# Minibinder design against the FAD assembly factor SdhE

The binder covers a mostly helical surface of SdhE from Oceanospirillaceae, where nonpolar side chains lie among acidic and basic ones and a few loop residues complete the site. The binder is a helical protein of 92 residues. All structures and binding effects described here were computed, and none was measured.

Target sequence: MYSETDIKRLGWHCRRGMLELDVLLAPFLDQRFRSLPYEDQQRFEKLIECEDQDIFAWVMRNSEPEDPELQRIVNVILDDGQV

Starting binder sequence: QSVAEQAIRIRNRLLRLARRLGVYRTVKKDLRKAMRRYRNIFPGVTEEDLDEEDEADAAADAEANAGLSRAELIRRAVRAVFKLFARLRAHQ

Each variant was built on, and compared with, the best design up to that point, called the working design. At first this was the starting binder, which could not be placed reliably on the target.

## 1. Ala34 to Lys

Binder Ala34, in helix 2, had no known partner because the complex was undefined. Binding with Lys was predicted to hold about steady. The longer, charged side chain left the placement just as uncertain, and the edit was not kept.

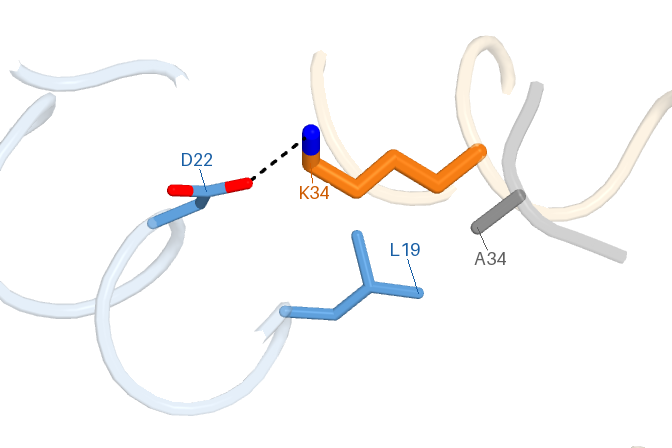
Binder Ala34 to Lys is shown with target Leu19 and Asp22, with the old side chain gray, the new one orange and target residues blue. Only one of the repeated predictions is pictured each time, with dashes for its possible hydrogen bonds; the text follows the consensus of the predictions, so the two can differ.

## 2. Arg89 to Trp

Binder Arg89, late in helix 5, also had no assignable contacts. With Trp, the binder appeared in the model to bind less tightly. There was still no dependable arrangement to explain the loss, and Arg stayed.

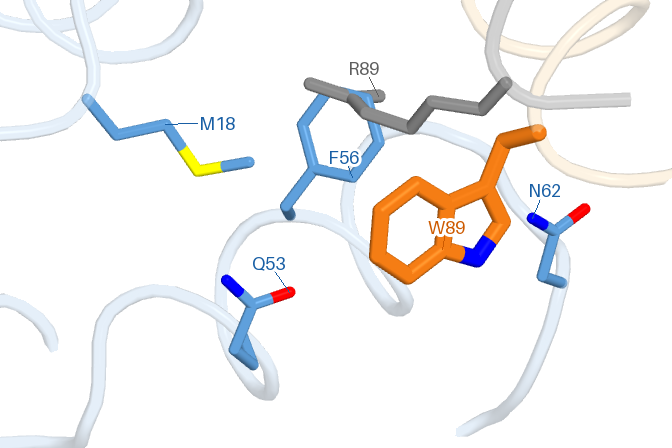
Binder Arg89 to Trp is shown with target Met18, Gln53, Phe56 and Asn62, with the old binder laid onto the new pose.

## 3. Phe82 to Tyr and Phe85 to Val

These binder residues sat a turn apart in helix 5, neither with established contacts. Owing to the pair of edits, the modeled complex strengthened, and this became the working design. The binder now had a defined position, with Tyr82 against target Glu20 and Phe56, and Val85 against target Leu19. A smaller residue at 85 may have let the helix settle, although the edits were not tested separately.

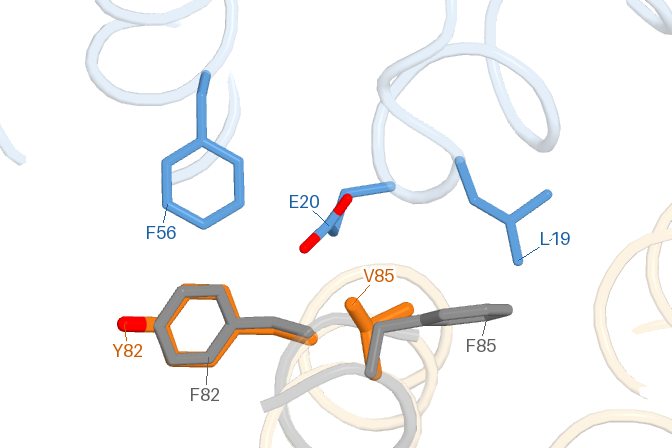
Binder Phe82 to Tyr and Phe85 to Val are shown with target Leu19, Glu20 and Phe56.

## 4. Val23 to Pro and Val85 to Phe

Binder Val23, in helix 2, rested on target Pro27, and binder Val85 on target Leu19. Modeling suggested that the binder lost affinity with these edits, and both were dropped. Its position became uncertain again. Proline can disturb a helix and Phe restored bulk at 85, so either could have been responsible.

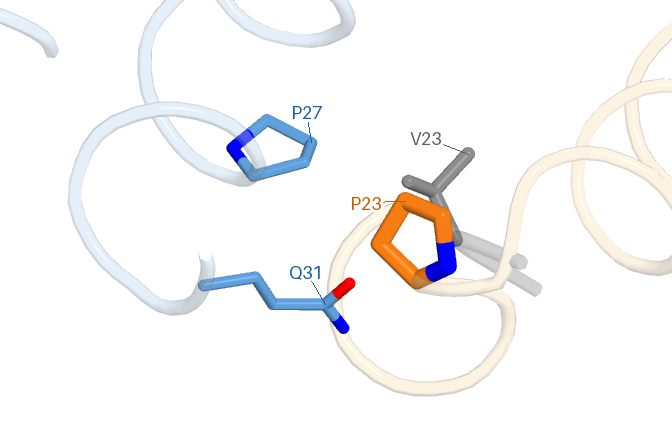
Binder Val23 to Pro is shown with target Pro27 and Gln31.

## 5. Asp30 to Glu

Binder Asp30, in helix 2, formed a salt bridge with target Arg15. In the computational screen, Glu was predicted to strengthen binding greatly, and it was carried forward.

Glu30 kept the bridge and reached target Ala26, though it also came near the like charge of target Asp22. Binder Thr26 gained contact with Ala26 too, while binder Tyr82 left target Phe56. The extra methylene probably let the acid meet Arg15 with helix 2 better seated.

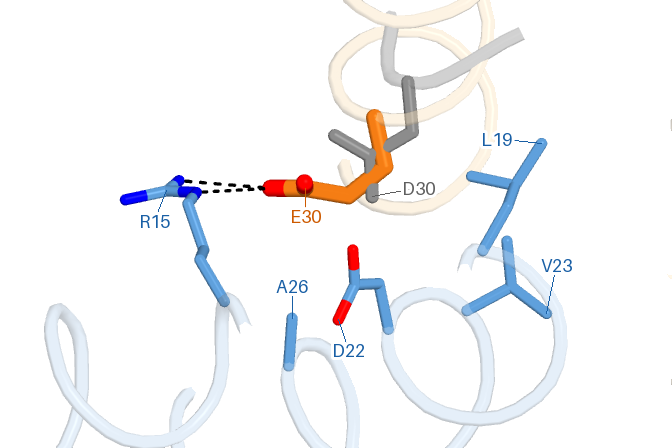
Binder Asp30 to Glu is shown with target Arg15, Leu19, Asp22, Val23 and Ala26.

## 6. Val78 to Glu

Binder Val78, in helix 5, lay against target Phe56 and Met60. Predicted binding with Glu worsened sharply, and Val remained.

Glu78 touched target Leu24 instead. Binder Gly22 lost its backbone hydrogen bond to target Gln31, while binder Ala71 and Tyr82 parted from target Leu78 and Glu20, respectively. Putting a charge into a nonpolar patch probably cost enough to shift the whole interface.

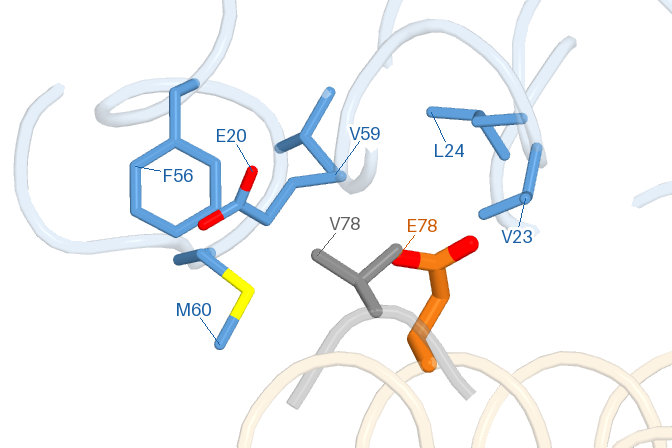
Binder Val78 to Glu is shown with target Glu20, Val23, Leu24, Phe56, Val59 and Met60.

## 7. Val78 to Asn

The same binder valine, against target Phe56 and Met60, was replaced with a neutral amide. With Asn, the binder was expected to bind far less tightly, and the edit was discarded. No reliable placement survived. Since Asn is uncharged and close to Val in size, polarity itself seemed to be the problem here.

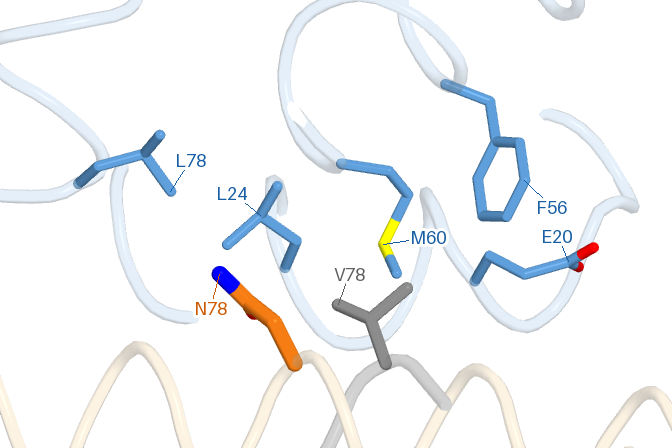
Binder Val78 to Asn is shown with target Glu20, Leu24, Phe56, Met60 and Leu78.

## 8. Thr26 to Trp

Binder Thr26, in helix 2, touched target Ala26 and Pro27 and hydrogen-bonded to target Asp30. Owing to Trp, the computed complex weakened, so Thr was retained.

Trp26 kept those interactions and also leaned on Asp30, but binder Ala34 lost target Leu19. The large ring may have levered the far end of the helix away.

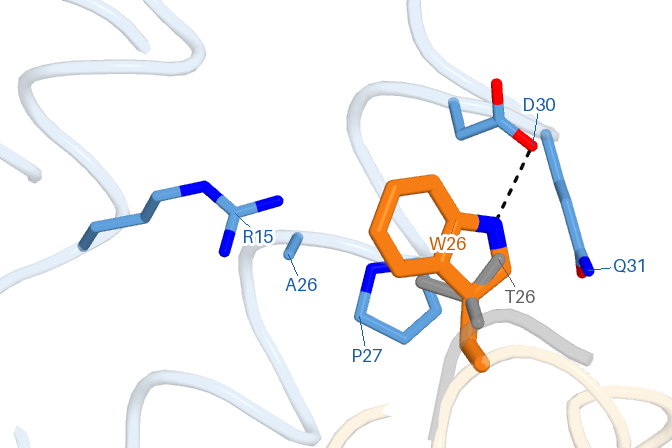
Binder Thr26 to Trp is shown with target Arg15, Ala26, Pro27, Asp30 and Gln31.

## 9. Ala77 to Met

Binder Ala77, in helix 5, made no lasting contact with the target. Modeling suggested that the binder gained affinity with Met, which joined the working design. Met77 reached target Val23, and its long, flexible side chain probably covered nonpolar surface that Ala was too short to bury.

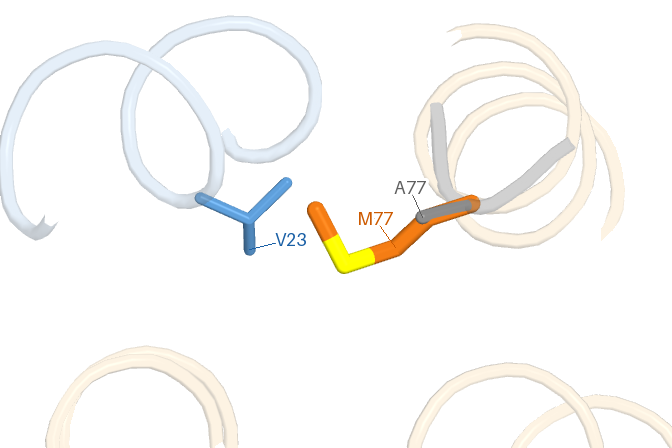
Binder Ala77 to Met is shown with target Val23.

## 10. Val85 to Trp

Binder Val85 sat against target Leu19. In the screen, Trp was predicted to weaken binding, and it was not adopted. Trp85 still met Leu19 but found no new partner. Together with the earlier Phe variants, this suggested that the position had little room for an aromatic ring.

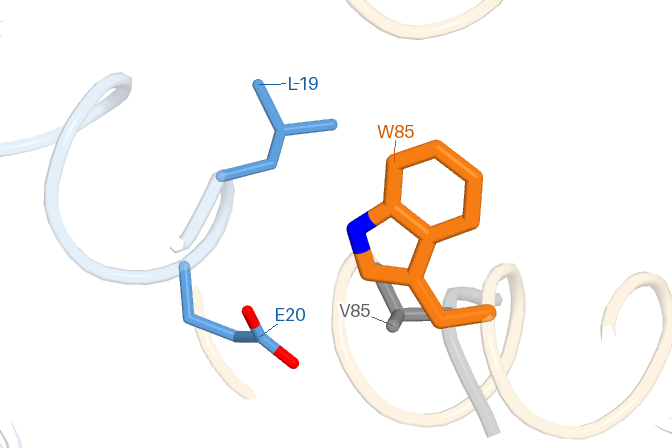
Binder Val85 to Trp is shown with target Leu19 and Glu20.

## 11. Val27 to Leu

Binder Val27, in helix 2, contacted target Val23. Binding with Leu was computed to worsen greatly, and Val stayed. Leu27 touched the same residue, so the contacts did not explain the loss. A snug space suited to the shorter, beta-branched Val was one possibility.

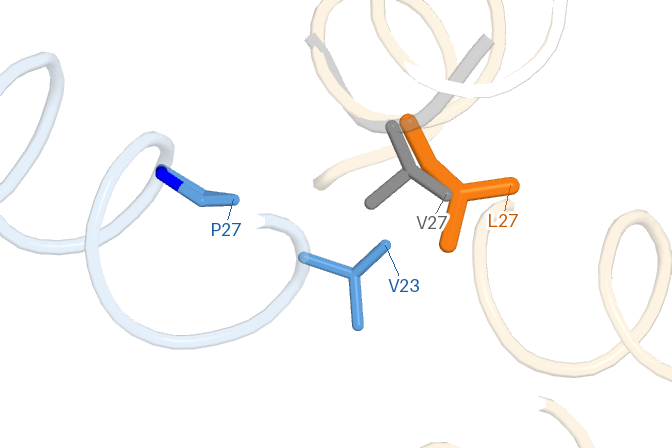
Binder Val27 to Leu is shown with target Val23 and Pro27.

## 12. Glu30 to Gly and Tyr82 to Met

Binder Glu30 paired with target Arg15 and lay by Ala26 and Asp22, while binder Tyr82 touched target Glu20 and, once more, Phe56. With both edits, the modeled binder appeared to bind much less tightly, and neither was kept.

Gly30 only grazed target Leu19, and Met82 retained Phe56 alone. Binder Thr26 lost its hydrogen bond to target Asp30, although binder Lys29 moved away from Arg15 and binder Ala71 gained target Asp80. Losing the salt bridge and putting flexible Gly in a helix were plausible causes, but Met82 may have contributed.

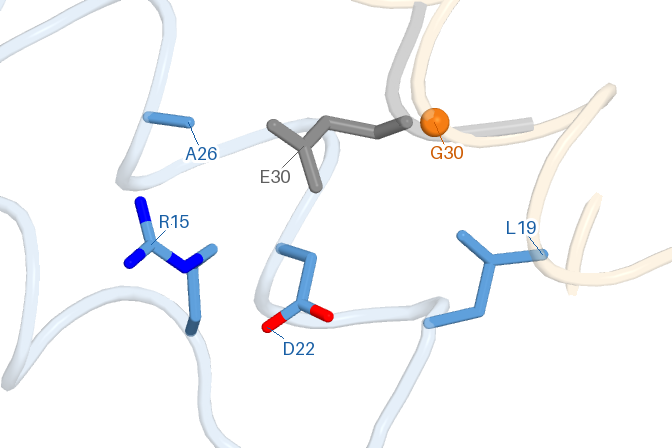
Binder Glu30 to Gly is shown with target Arg15, Leu19, Asp22 and Ala26.

## 13. Val23 to Pro, Lys33 to Arg and Ala71 to Thr

Binder Val23 touched target Pro27, and binder Lys33 lay near the positive target Arg15. Binder Ala71, in helix 5, met target Leu78 and shared a backbone hydrogen bond with it. Owing to these edits, the predicted complex weakened greatly, and the working design stood.

Pro23 and Arg33 kept the same neighbors, but Thr71 only brushed Leu78, without the hydrogen bond. Binder Gly22 also lost its bond to target Gln31, while binder Arg75 left target Arg61 and bonded to the backbone of target Met60. The lost backbone bonds may have mattered most, though no single edit could be blamed.

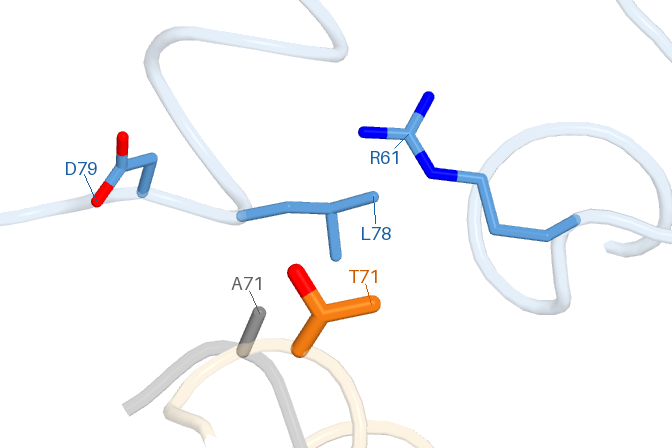
Binder Ala71 to Thr is shown with target Arg61, Leu78 and Asp79.

## 14. Leu50 to Met, Val78 to Ile and Tyr82 to Phe

Binder Leu50, in helix 3, had no steady target partner. Binder Val78 touched target Phe56 and Met60, and binder Tyr82 touched target Glu20 and Phe56. Modeling suggested a gain in affinity, and all three edits were carried forward.

Ile78 kept its partners and added target Glu20 and Leu24, and binder Ile74 also reached Leu24. Phe82 kept only Glu20, and Met50 stayed off the interface. Better filling of the nonpolar patch by Ile was the likeliest reason, although that edit was not isolated.

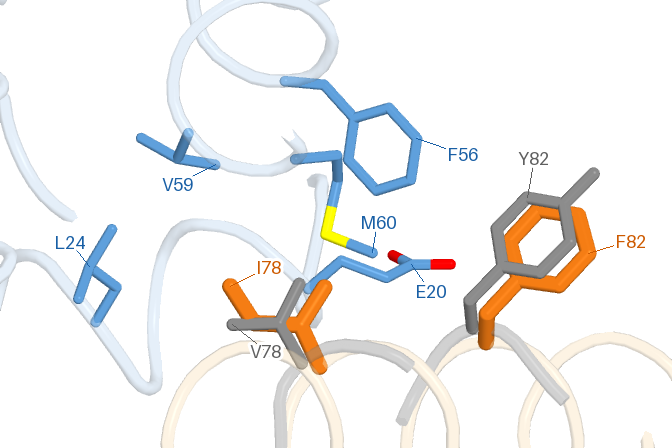
Binder Val78 to Ile and Tyr82 to Phe are shown with target Glu20, Leu24, Phe56, Val59 and Met60.

## 15. Arg75 to Phe and Met77 to Leu

Binder Arg75, in helix 5, lay on target Met60 near the like charge of Arg61, and binder Met77 touched target Val23. In the screen, the pair was predicted to weaken binding and was set aside.

Phe75 contacted target Met60, Arg61 and Leu78, and Leu77 kept Val23, but binder Ile78 lost target Leu24. Either edit may have displaced the helix enough to outweigh the removal of a repulsion.

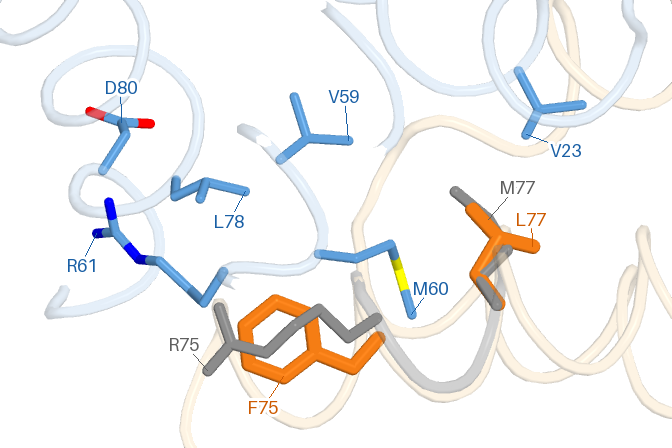
Binder Arg75 to Phe and Met77 to Leu are shown with target Val23, Val59, Met60, Arg61, Leu78 and Asp80.

## 16. Lys29 to Trp

Binder Lys29, in helix 2, sat near the like charge of target Arg15. Binding with Trp was predicted to hold, and Lys was kept. Trp29 found no consistent partner, which suggested a peripheral position where the repulsion cost little.

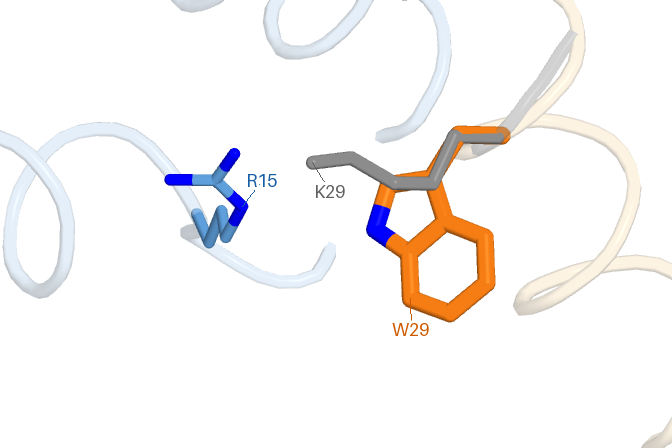
Binder Lys29 to Trp is shown with target Arg15.

## 17. Val23 to Ala, Leu31 to Asn and Met77 to Leu

Binder Val23 touched target Pro27, binder Leu31 in helix 2 grazed target Leu19, and binder Met77 touched target Val23. With these edits, the binder was expected to bind less tightly, and they were dropped. Each new residue kept its predecessor's partner, leaving the loss unexplained by contacts. Leu77 appeared in both this variant and variant 15, but was never tested alone.

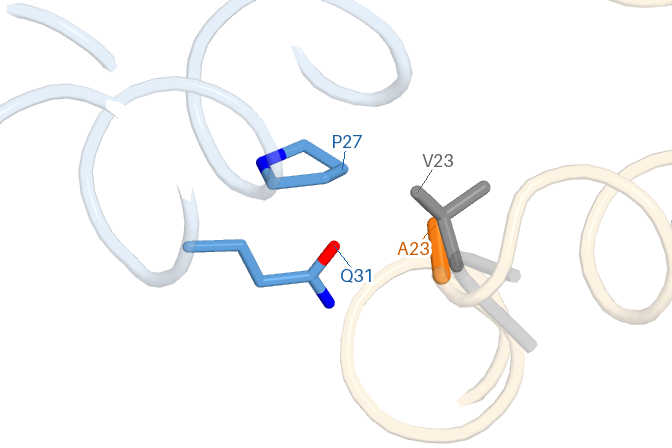
Binder Val23 to Ala is shown with target Pro27 and Gln31.

## The final design

Variant 14 was the best overall, with a confidently modeled interface and far stronger predicted binding than the start. It carried Asp30 to Glu, Leu50 to Met, Ala77 to Met, Val78 to Ile and Phe85 to Val, while position 82 had returned to Phe.

Final binder sequence: QSVAEQAIRIRNRLLRLARRLGVYRTVKKELRKAMRRYRNIFPGVTEEDMDEEDEADAAADAEANAGLSRAELIRRMIRAVFKLVARLRAHQ

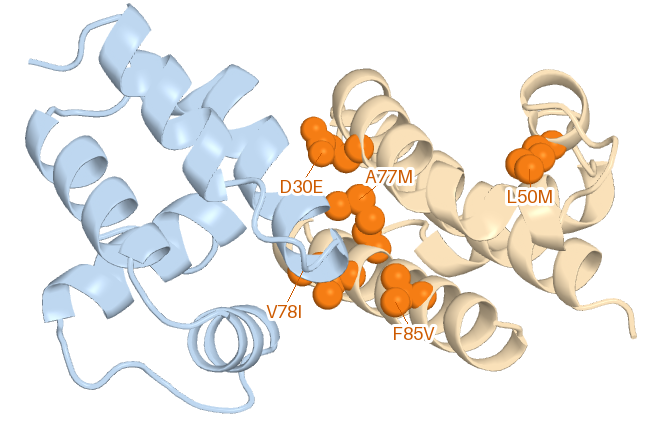
The final complex is shown with the target pale blue, the binder pale orange and side chains that differ from the start as orange spheres.

## What this target wants from a binder

The predictions favored a nonpolar face on binder helix 5. It had Ile at 78 against target Leu24, Phe56 and Met60, a long Met at 77 reaching target Val23, and a small Val at 85 on target Leu19. Binder Ile74, Val81 and Phe82 completed that face.

On binder helix 2, they favored Glu at 30 to pair with target Arg15, Thr at 26 to hydrogen-bond with target Asp30, and Val at 27 against target Val23. Binder Val23 on target Pro27 also seemed worth keeping, though it was only changed alongside other residues.

The predictions argued against polar residues at binder position 78 and extra bulk at 26, 27 and 85. Neither added contacts nor the removal of a like-charge pair ensured a predicted gain, particularly when contacts elsewhere were lost.